The target is the sensory transduction regulator from Eubacteriales.

Target sequence: MEETKQRVLACMADVIKQNGFRTEFFDGKDGNPAMTRVELVKQGKVQQDVIIDMWFPPAKMAREETALFQMHATLLQIDPKGMERNLPELKRAIFYSNNFCTIGQFGLYEEDGVIYMRHNIVLNMQDDLERMVTDICDYFSLMLSGIQRFVDALAQIAMGAANIEVAKEMDLLPNI

Starting binder: MSILEILLYEYLKAIRSGDDDDEAISILRKIMEFLKEQGITDYLLGIDKDGKLVVLEVNSEEGTEFMKEFRERR

Structure prediction before any mutation:
């Protein structure tokens, strides 16, 4: 099980790197979990660097051959004290944006001031490695699209430069 | 204050009051029209370190430096 998890993560790092992304695999030494970290440089009009971590969080699975795989994107970290006035509108904007996500969900670690996007996948670890990697790549691509669509609106609302209706007017959020 | 600075100030006041989205949108449209007349069509709005609203042209040196400073303002 643990060897297969590392093979998936290492293979993901290789594939993503071959596609031109800044990527590093960490093999889980010294009590740290194995992970693959991807840096998305200058996303959106805000040119925000976004960090995506891929890893297998601890989970008790109903089927022993399965594992939970997570992609966790850190979009923006803002001082929570500086964000307090903007917090209600930011929460509404996250909720609104989630109506349009193909996969994953945006969220907020409120005490840390971290805006994130997260997606979990149940994988059968007895499946062919190439198939698992291909499926993860498809989810990764959809996650990138979601980040690119919404990062500008969420950043502007978090800093207090816009509300939801303004973001719609500027075409930074869907207007439906 | 310039015309743009006045509009940005009134827009920020309208956003912060939260009383009427229509007022904020009306002022925004005046800002957008003013910027369009100046040939500026691709931009974001930002809050500088003094709490003032500024226009950030996409792909400008000023906008790039602002976003760097904002990300480090923590």
């Amino acid at each position: 099980m643990e060897e297969t998890k590392q093979r998936v993560l290492a293979c993901m790092a290789d594939v993503i790197k071959q596609n031109g992304f800044r990527t590093e695999f960490f093999d889980g030494k010294d009590g740290n979990p194995a992970m693959t970290r991807v840096e998305l440089v200058k996303q959106g009009k805000v040119q925000q660097d976004v960090i995506i971590d891929m890893w297998f969080p601890p989970a008790k699975m109903a089927r022993e051959e399965t594992a939970l795989f997570q992609m966790h994107a850190t979009l923006l970290q803002i001082d929570p004290k500086g964000m307090e006035r903007n917090l209600p509108e930011l929460k509404r904007a996250i909720f609104y944006s989630n109506n349009f996500c193909t996969i994953g969900q945006f969220g907020l670690y409120e005490e840390d001031g971290v805006i994130y996007m997260r997606h979990n996948i149940v994988l059968n670890m007895q499946d062919d490695l190439e198939r698992m990697v291909t499926d993860i790549c498809d989810y990764f691509s959809l996650m990138l699209s979601g980040i690119q669509r919404f990062v500008d609106a969420l950043a502007q609302i978090a800093m207090g430069a816009a509300n939801i209706e303004v973001a719609k007017e500027m075409d930074l959020l869907p207007n439906i | 204050m310039s015309i743009l600075e006045i509009l940005l100030y009134e827009y920020l006041k309208a956003i912060r009051s939260g009383d009427d989205d229509d007022e904020a949108i009306s002022i925004l449209r005046k800002i957008m029209e003013f910027l369009k007349e100046q040939g500026i069509t691709d931009y974001l709005l930002g809050i500088d370190k003094d709490g003032k609203l500024v226009v950030l042209e996409v792909n400008s040196e000023e906008g790039t430096e602002f976003m760097k400073e904002f990300r480090e303002r923590r």

All structures and binding changes here come from computational prediction, not measurement.

## Mutant 1: M32F and M67V

Problem: How does the starting binder, our first template, respond to M32F in helix 2 and M67V in helix 3?

Solution: Predicted binding is greatly reduced. In the template, M32 only grazes target E169, while M67 rests against target V46. The mutant cannot be placed reliably on the target, so no new contacts explain the loss. Neither mutation is kept.

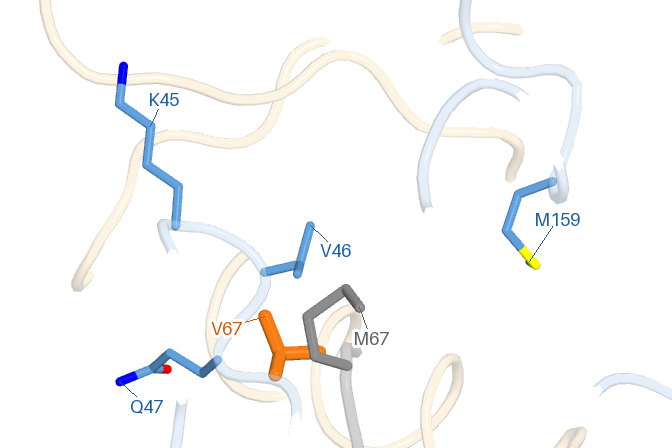
M67V near target K45, V46, Q47 and M159, with the old side chain gray, the new one orange and target residues blue. The close-ups each come from a single predicted structure, whose polar contacts are dashed; the discussion ignores those that don't recur across predictions.

## Mutant 2: M32R and L44I

Problem: What happens with M32R in helix 2 and L44I in strand 1?

Solution: The pair is predicted to improve binding and becomes the template. Where methionine hardly reached target E169, R32 forms a salt bridge. I44 keeps leucine's packing against target K45, V46 and Q156 but loses L172, and binder I25 and L28 leave target V166. The added charge pairing plausibly outweighs these losses, though neither mutation is tested alone.

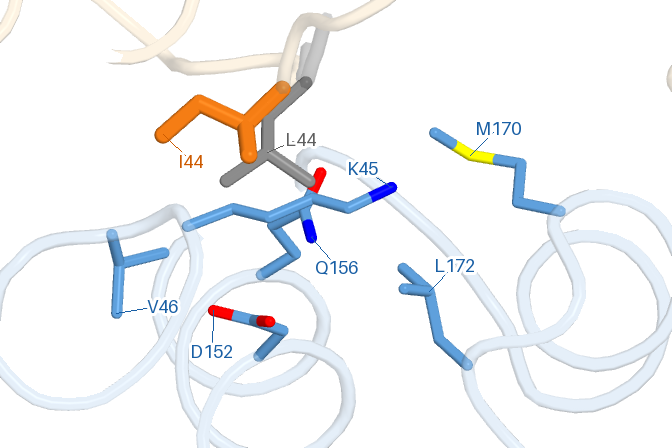
L44I with target K45, V46, Q156 and L172.

## Mutant 3: L12F and F70Y

Problem: What is the effect of L12F in helix 1 with F70Y in helix 3?

Solution: It is predicted to be harmful, so the template stays. Binder position 12 skims target G160 with either side chain. Y70 retains target M159 but loses I78, and binder F66 also comes off M159. In this mutant, the added hydroxyl finds no partner that might offset the lost packing.

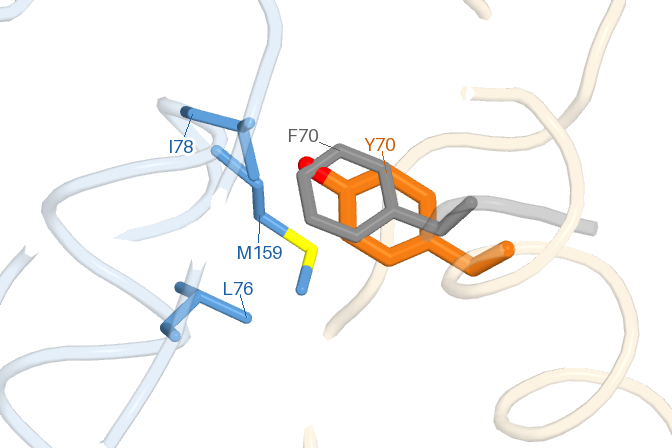
F70Y with target L76, I78 and M159.

## Mutant 4: I15Q and L45Q

Problem: How do I15Q in helix 1 and L45Q in strand 1 fare?

Solution: They are predicted to impair binding severely and are discarded. Template I15 lies against target N163, while L45 packs against target M170 and makes a backbone hydrogen bond to Q156. Polar amides may suit these sites poorly, but the mutant's placement is too uncertain to tell.

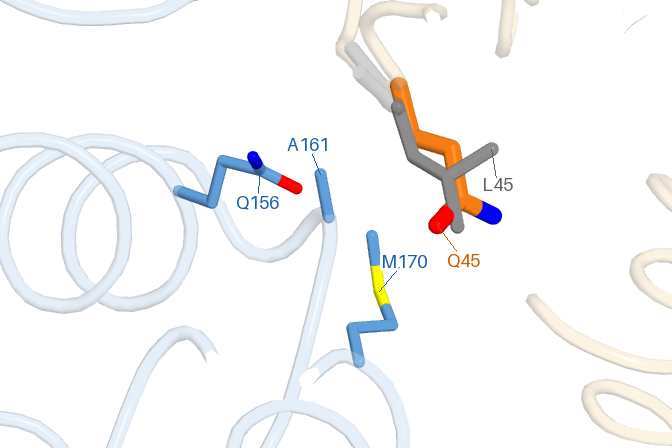
L45Q with target Q156, A161 and M170.

## Mutant 5: I47T and T64Y

Problem: What follows from I47T in strand 1 and T64Y in helix 3?

Solution: Predicted binding is essentially unchanged, and the template is retained. T47 trades isoleucine's packing on target M159, G160 and A161 for a hydrogen bond to the M159 backbone. Y64 gives up threonine's hydrogen bond to target Q47, instead lying against K42, Q47 and D49 and hydrogen bonding to D49. Elsewhere, binder S60 gains a backbone hydrogen bond to target Q47, and binder L45 loses target M170. Gains and losses appear to cancel.

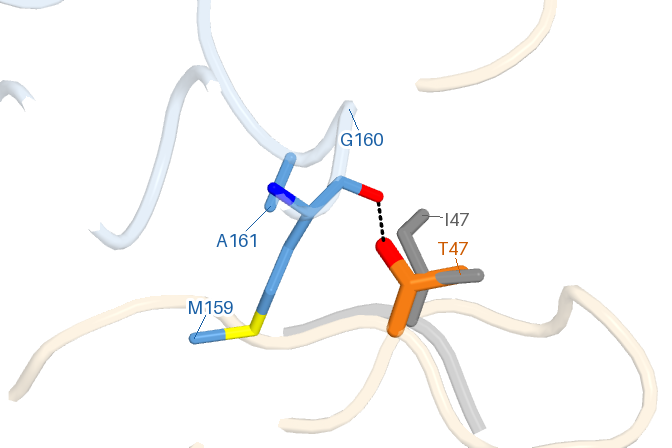
I47T with target M159, G160 and A161.

## Mutant 6: Y11F and R29A

Problem: Do Y11F in helix 1 and R29A in helix 2 change the prediction?

Solution: Together they are predicted to be highly damaging and are dropped. F11 still meets target V166 but lacks the hydroxyl that bonded to the A161 backbone. A29 cannot make arginine's salt bridge to target E169. Either missing polar link could account for the decline.

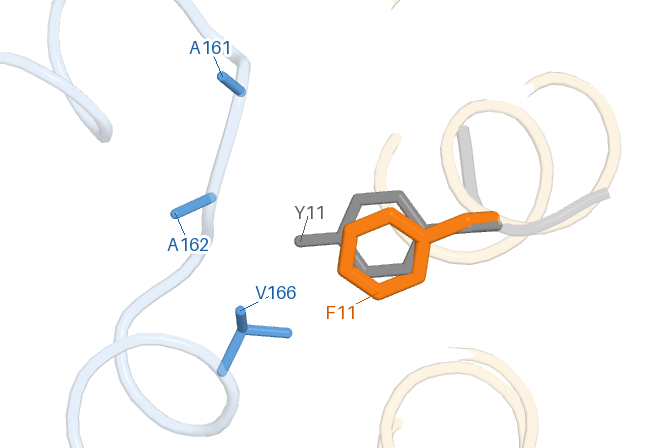
Y11F with target A161, A162 and V166.

## Mutant 7: L28V and I44N

Problem: What would you expect from L28V in helix 2 and I44N in strand 1?

Solution: Predicted binding is sharply reduced, leaving the template in place. V28 keeps target M170 and exchanges E169 for V166. N44 hydrogen bonds to the target K45 backbone and still touches V46, but no longer packs against K45 or Q156. The new bond may be a poor substitute for isoleucine's nonpolar surface.

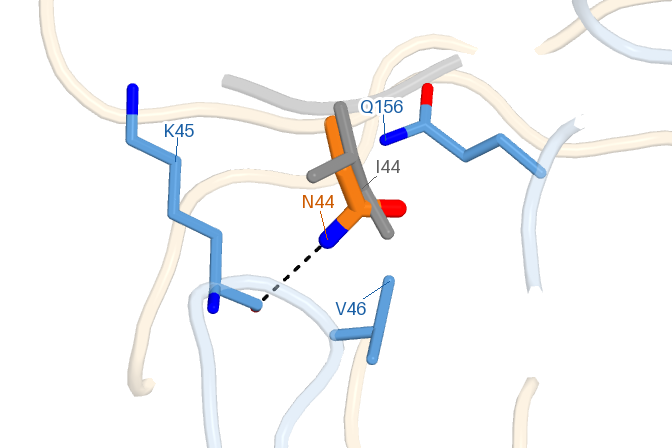
I44N with target K45, V46 and Q156.

## Mutant 8: A24K and I44V

Problem: How does the template take A24K in helix 2 and I44V in strand 1?

Solution: The combination is predicted to be strongly deleterious and is not adopted. Like alanine, K24 stays at the fringe, brushing target V166 and now N163. V44 keeps target K45, V46 and Q156 despite being smaller, while binder I25 loses target E165. These modest changes do not explain so large an effect.

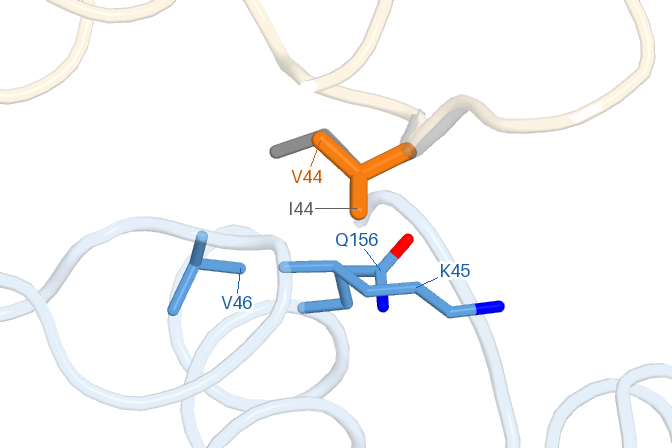
I44V with target K45, V46 and Q156.

## Mutant 9: R16F and I25L

Problem: What do R16F in helix 1 and I25L in helix 2 bring?

Solution: They are predicted to impair binding greatly, so neither carries forward. F16 still leans on target R85, without arginine's nearby like charge. L25 keeps target E165 and E169 and adds V166. Both changes look favorable on paper, and the contacts leave the result unexplained.

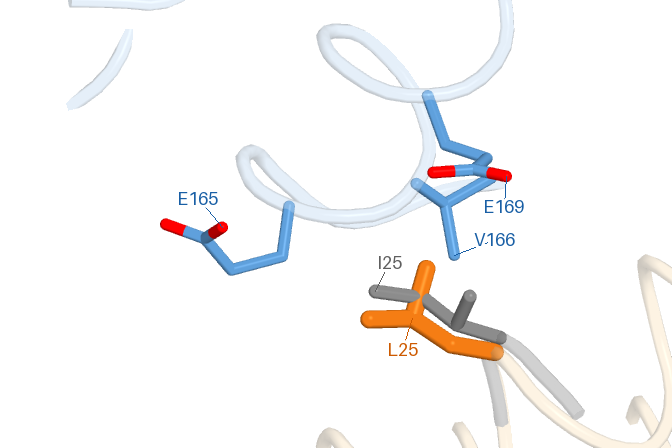
I25L with target E165, V166 and E169.

## Mutant 10: D21L and R32K

Problem: What if helix 2 carries both D21L and R32K?

Solution: Predicted binding is reduced, and the template stands. L21 removes a like charge beside target E165, but also aspartate's packing there and its hydrogen bond to target N163. K32 preserves the salt bridge to target E169 and adds a bond to its backbone, while binder L28 loses target M170. The lost contacts at position 21 are a plausible, unproven cause.

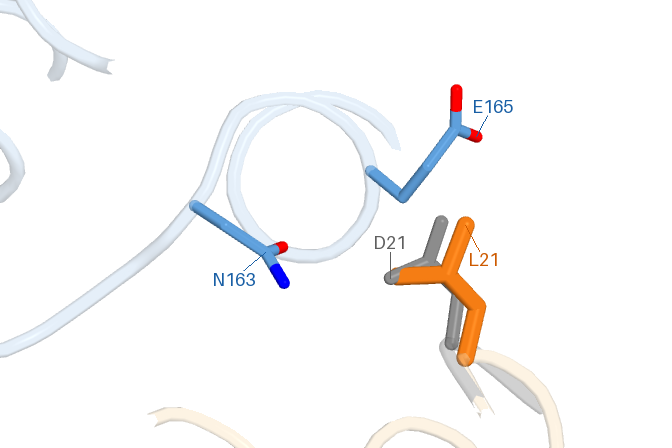
D21L with target N163 and E165.

## Mutant 11: R71E and R73K

Problem: How do R71E in helix 3 and R73K in the following loop perform?

Solution: The pair is predicted to be deleterious and is set aside. R71 only skirted target Q47 and Q48, whereas E71 hydrogen bonds to Q48 and packs against target L76. K73 loses arginine's faint contact with target D79. The contacts offer no clear reason for the decline.

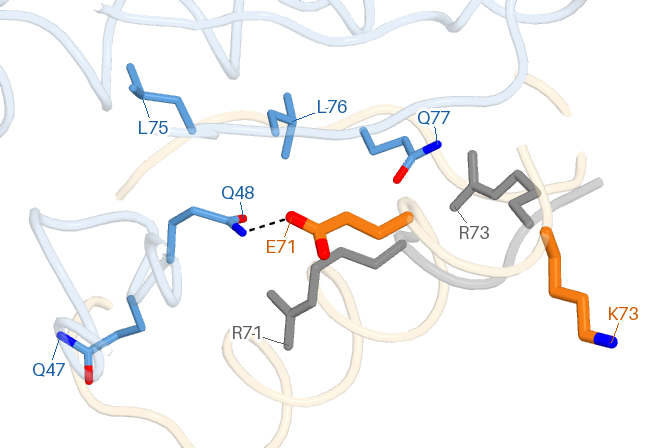
R71E and R73K with target Q47, Q48 and L76.

## Mutant 12: I25V and I44V

Problem: What comes of I25V in helix 2 together with I44V in strand 1?

Solution: This mutant is predicted to impair binding and does not replace the template. V25 keeps target E165 and E169 and adds V166, and V44 keeps isoleucine's partners. However, binder L45 and F66 lose target M170 and M159, respectively. The shorter side chains may disturb packing elsewhere, although other contacts are gained, including binder L28 with target V166.

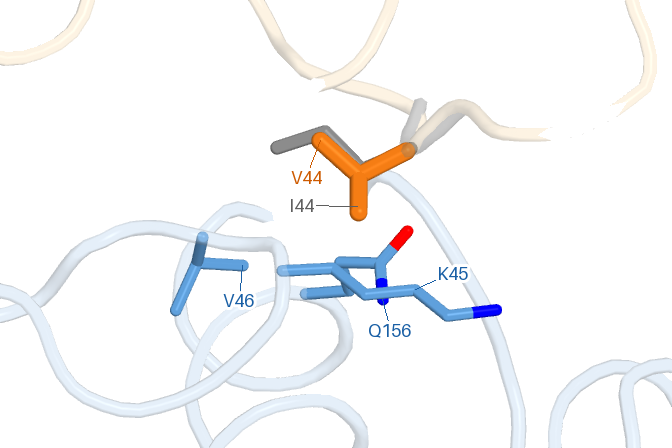
I44V beside target K45, V46 and Q156.

## Mutant 13: L12P and F66L

Problem: Where do L12P in helix 1 and F66L in helix 3 lead?

Solution: They are predicted to be very harmful and are left behind. P12 loses leucine's marginal contact with target G160, and L66 loses the ring's packing against target M159. Binder L28 and L53 also release target E169 and A161, respectively. Proline may distort helix 1, compounding the lost aromatic contact.

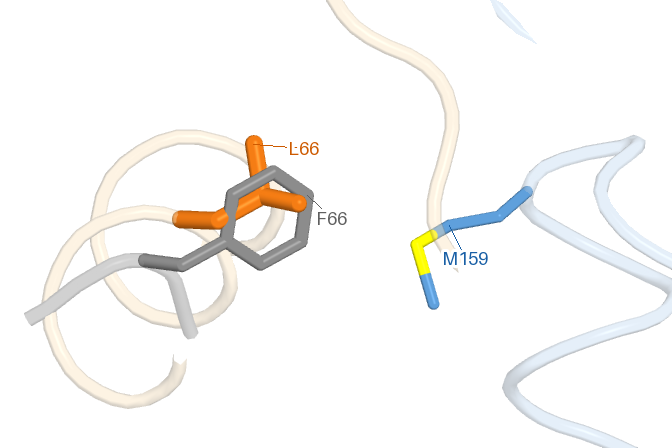
F66L with target M159.

## Mutant 14: L28V and F66K

Problem: What results from L28V in helix 2 with F66K in helix 3?

Solution: Predicted binding is reduced, so the template is unchanged. V28 again swaps target E169 for V166, and K66 makes no stable contact where phenylalanine met target M159. The binder shifts on the target, and its F70 leaves target I78. A charged side chain probably suits the nonpolar methionine less well, though L28V may contribute.

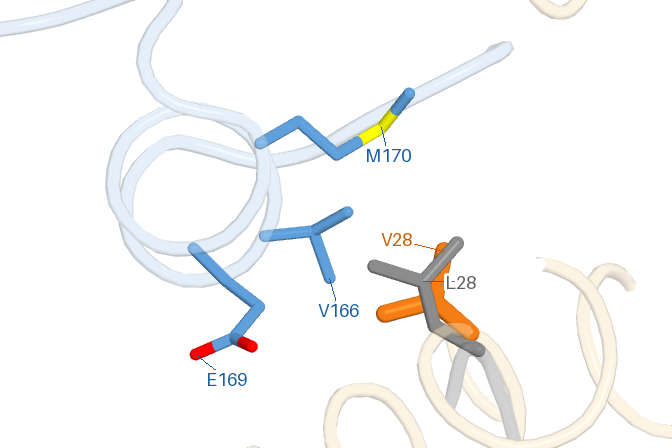
L28V with target V166, E169 and M170.

## Mutant 15: G63L and F70Y

Problem: What happens when helix 3 takes G63L and F70Y?

Solution: The pair is predicted to be beneficial and becomes the template. L63 packs against target Q47, where glycine had no lasting contact. Y70 keeps target M159, exchanges I78 for L76 and D79, and hydrogen bonds to the D79 backbone. Binder R73 gains a salt bridge to target D79, although binder L45 and M67 lose target M170 and V46, respectively. F70Y made no such hydrogen bond in mutant 3, suggesting that its value depends on the accompanying mutation.

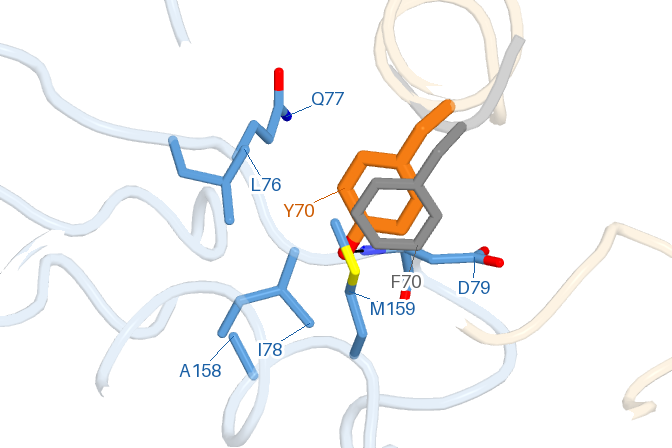
F70Y with target L76, I78, D79 and M159.

## What this target wants

The best design is mutant 15, which carries M32R, L44I, G63L and F70Y. Its predicted binding is greatly improved over the start, and its interface is modelled with confidence.

Final binder: MSILEILLYEYLKAIRSGDDDDEAISILRKIREFLKEQGITDYILGIDKDGKLVVLEVNSEELTEFMKEYRERR

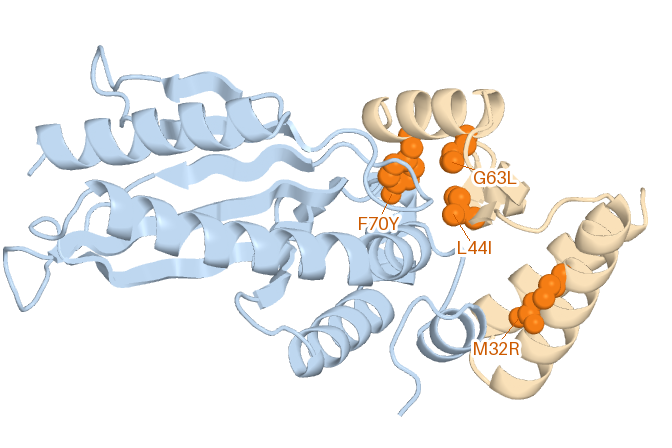
The final complex, with the target pale blue, the binder pale orange and side chains that differ from the start as orange spheres.

The predictions favor polar anchors around nonpolar packing, although paired mutations make each position's role an inference. On the binder, the anchors are Y11 for the target A161 backbone, D21 for target N163, and arginines at 29 and 32 for target E169. With L63 present, binder Y70 and R73 also engage target D79.

For packing, the predictions favor binder I44 against target K45, V46 and Q156, binder I25 and L28 along target E165, E169 and M170, and aromatic rings at binder 66 and 70 against target M159. They argue against stripping the anchors, shrinking position 44, putting proline in helix 1, or placing polar side chains at binder 15, 44, 45 and 66.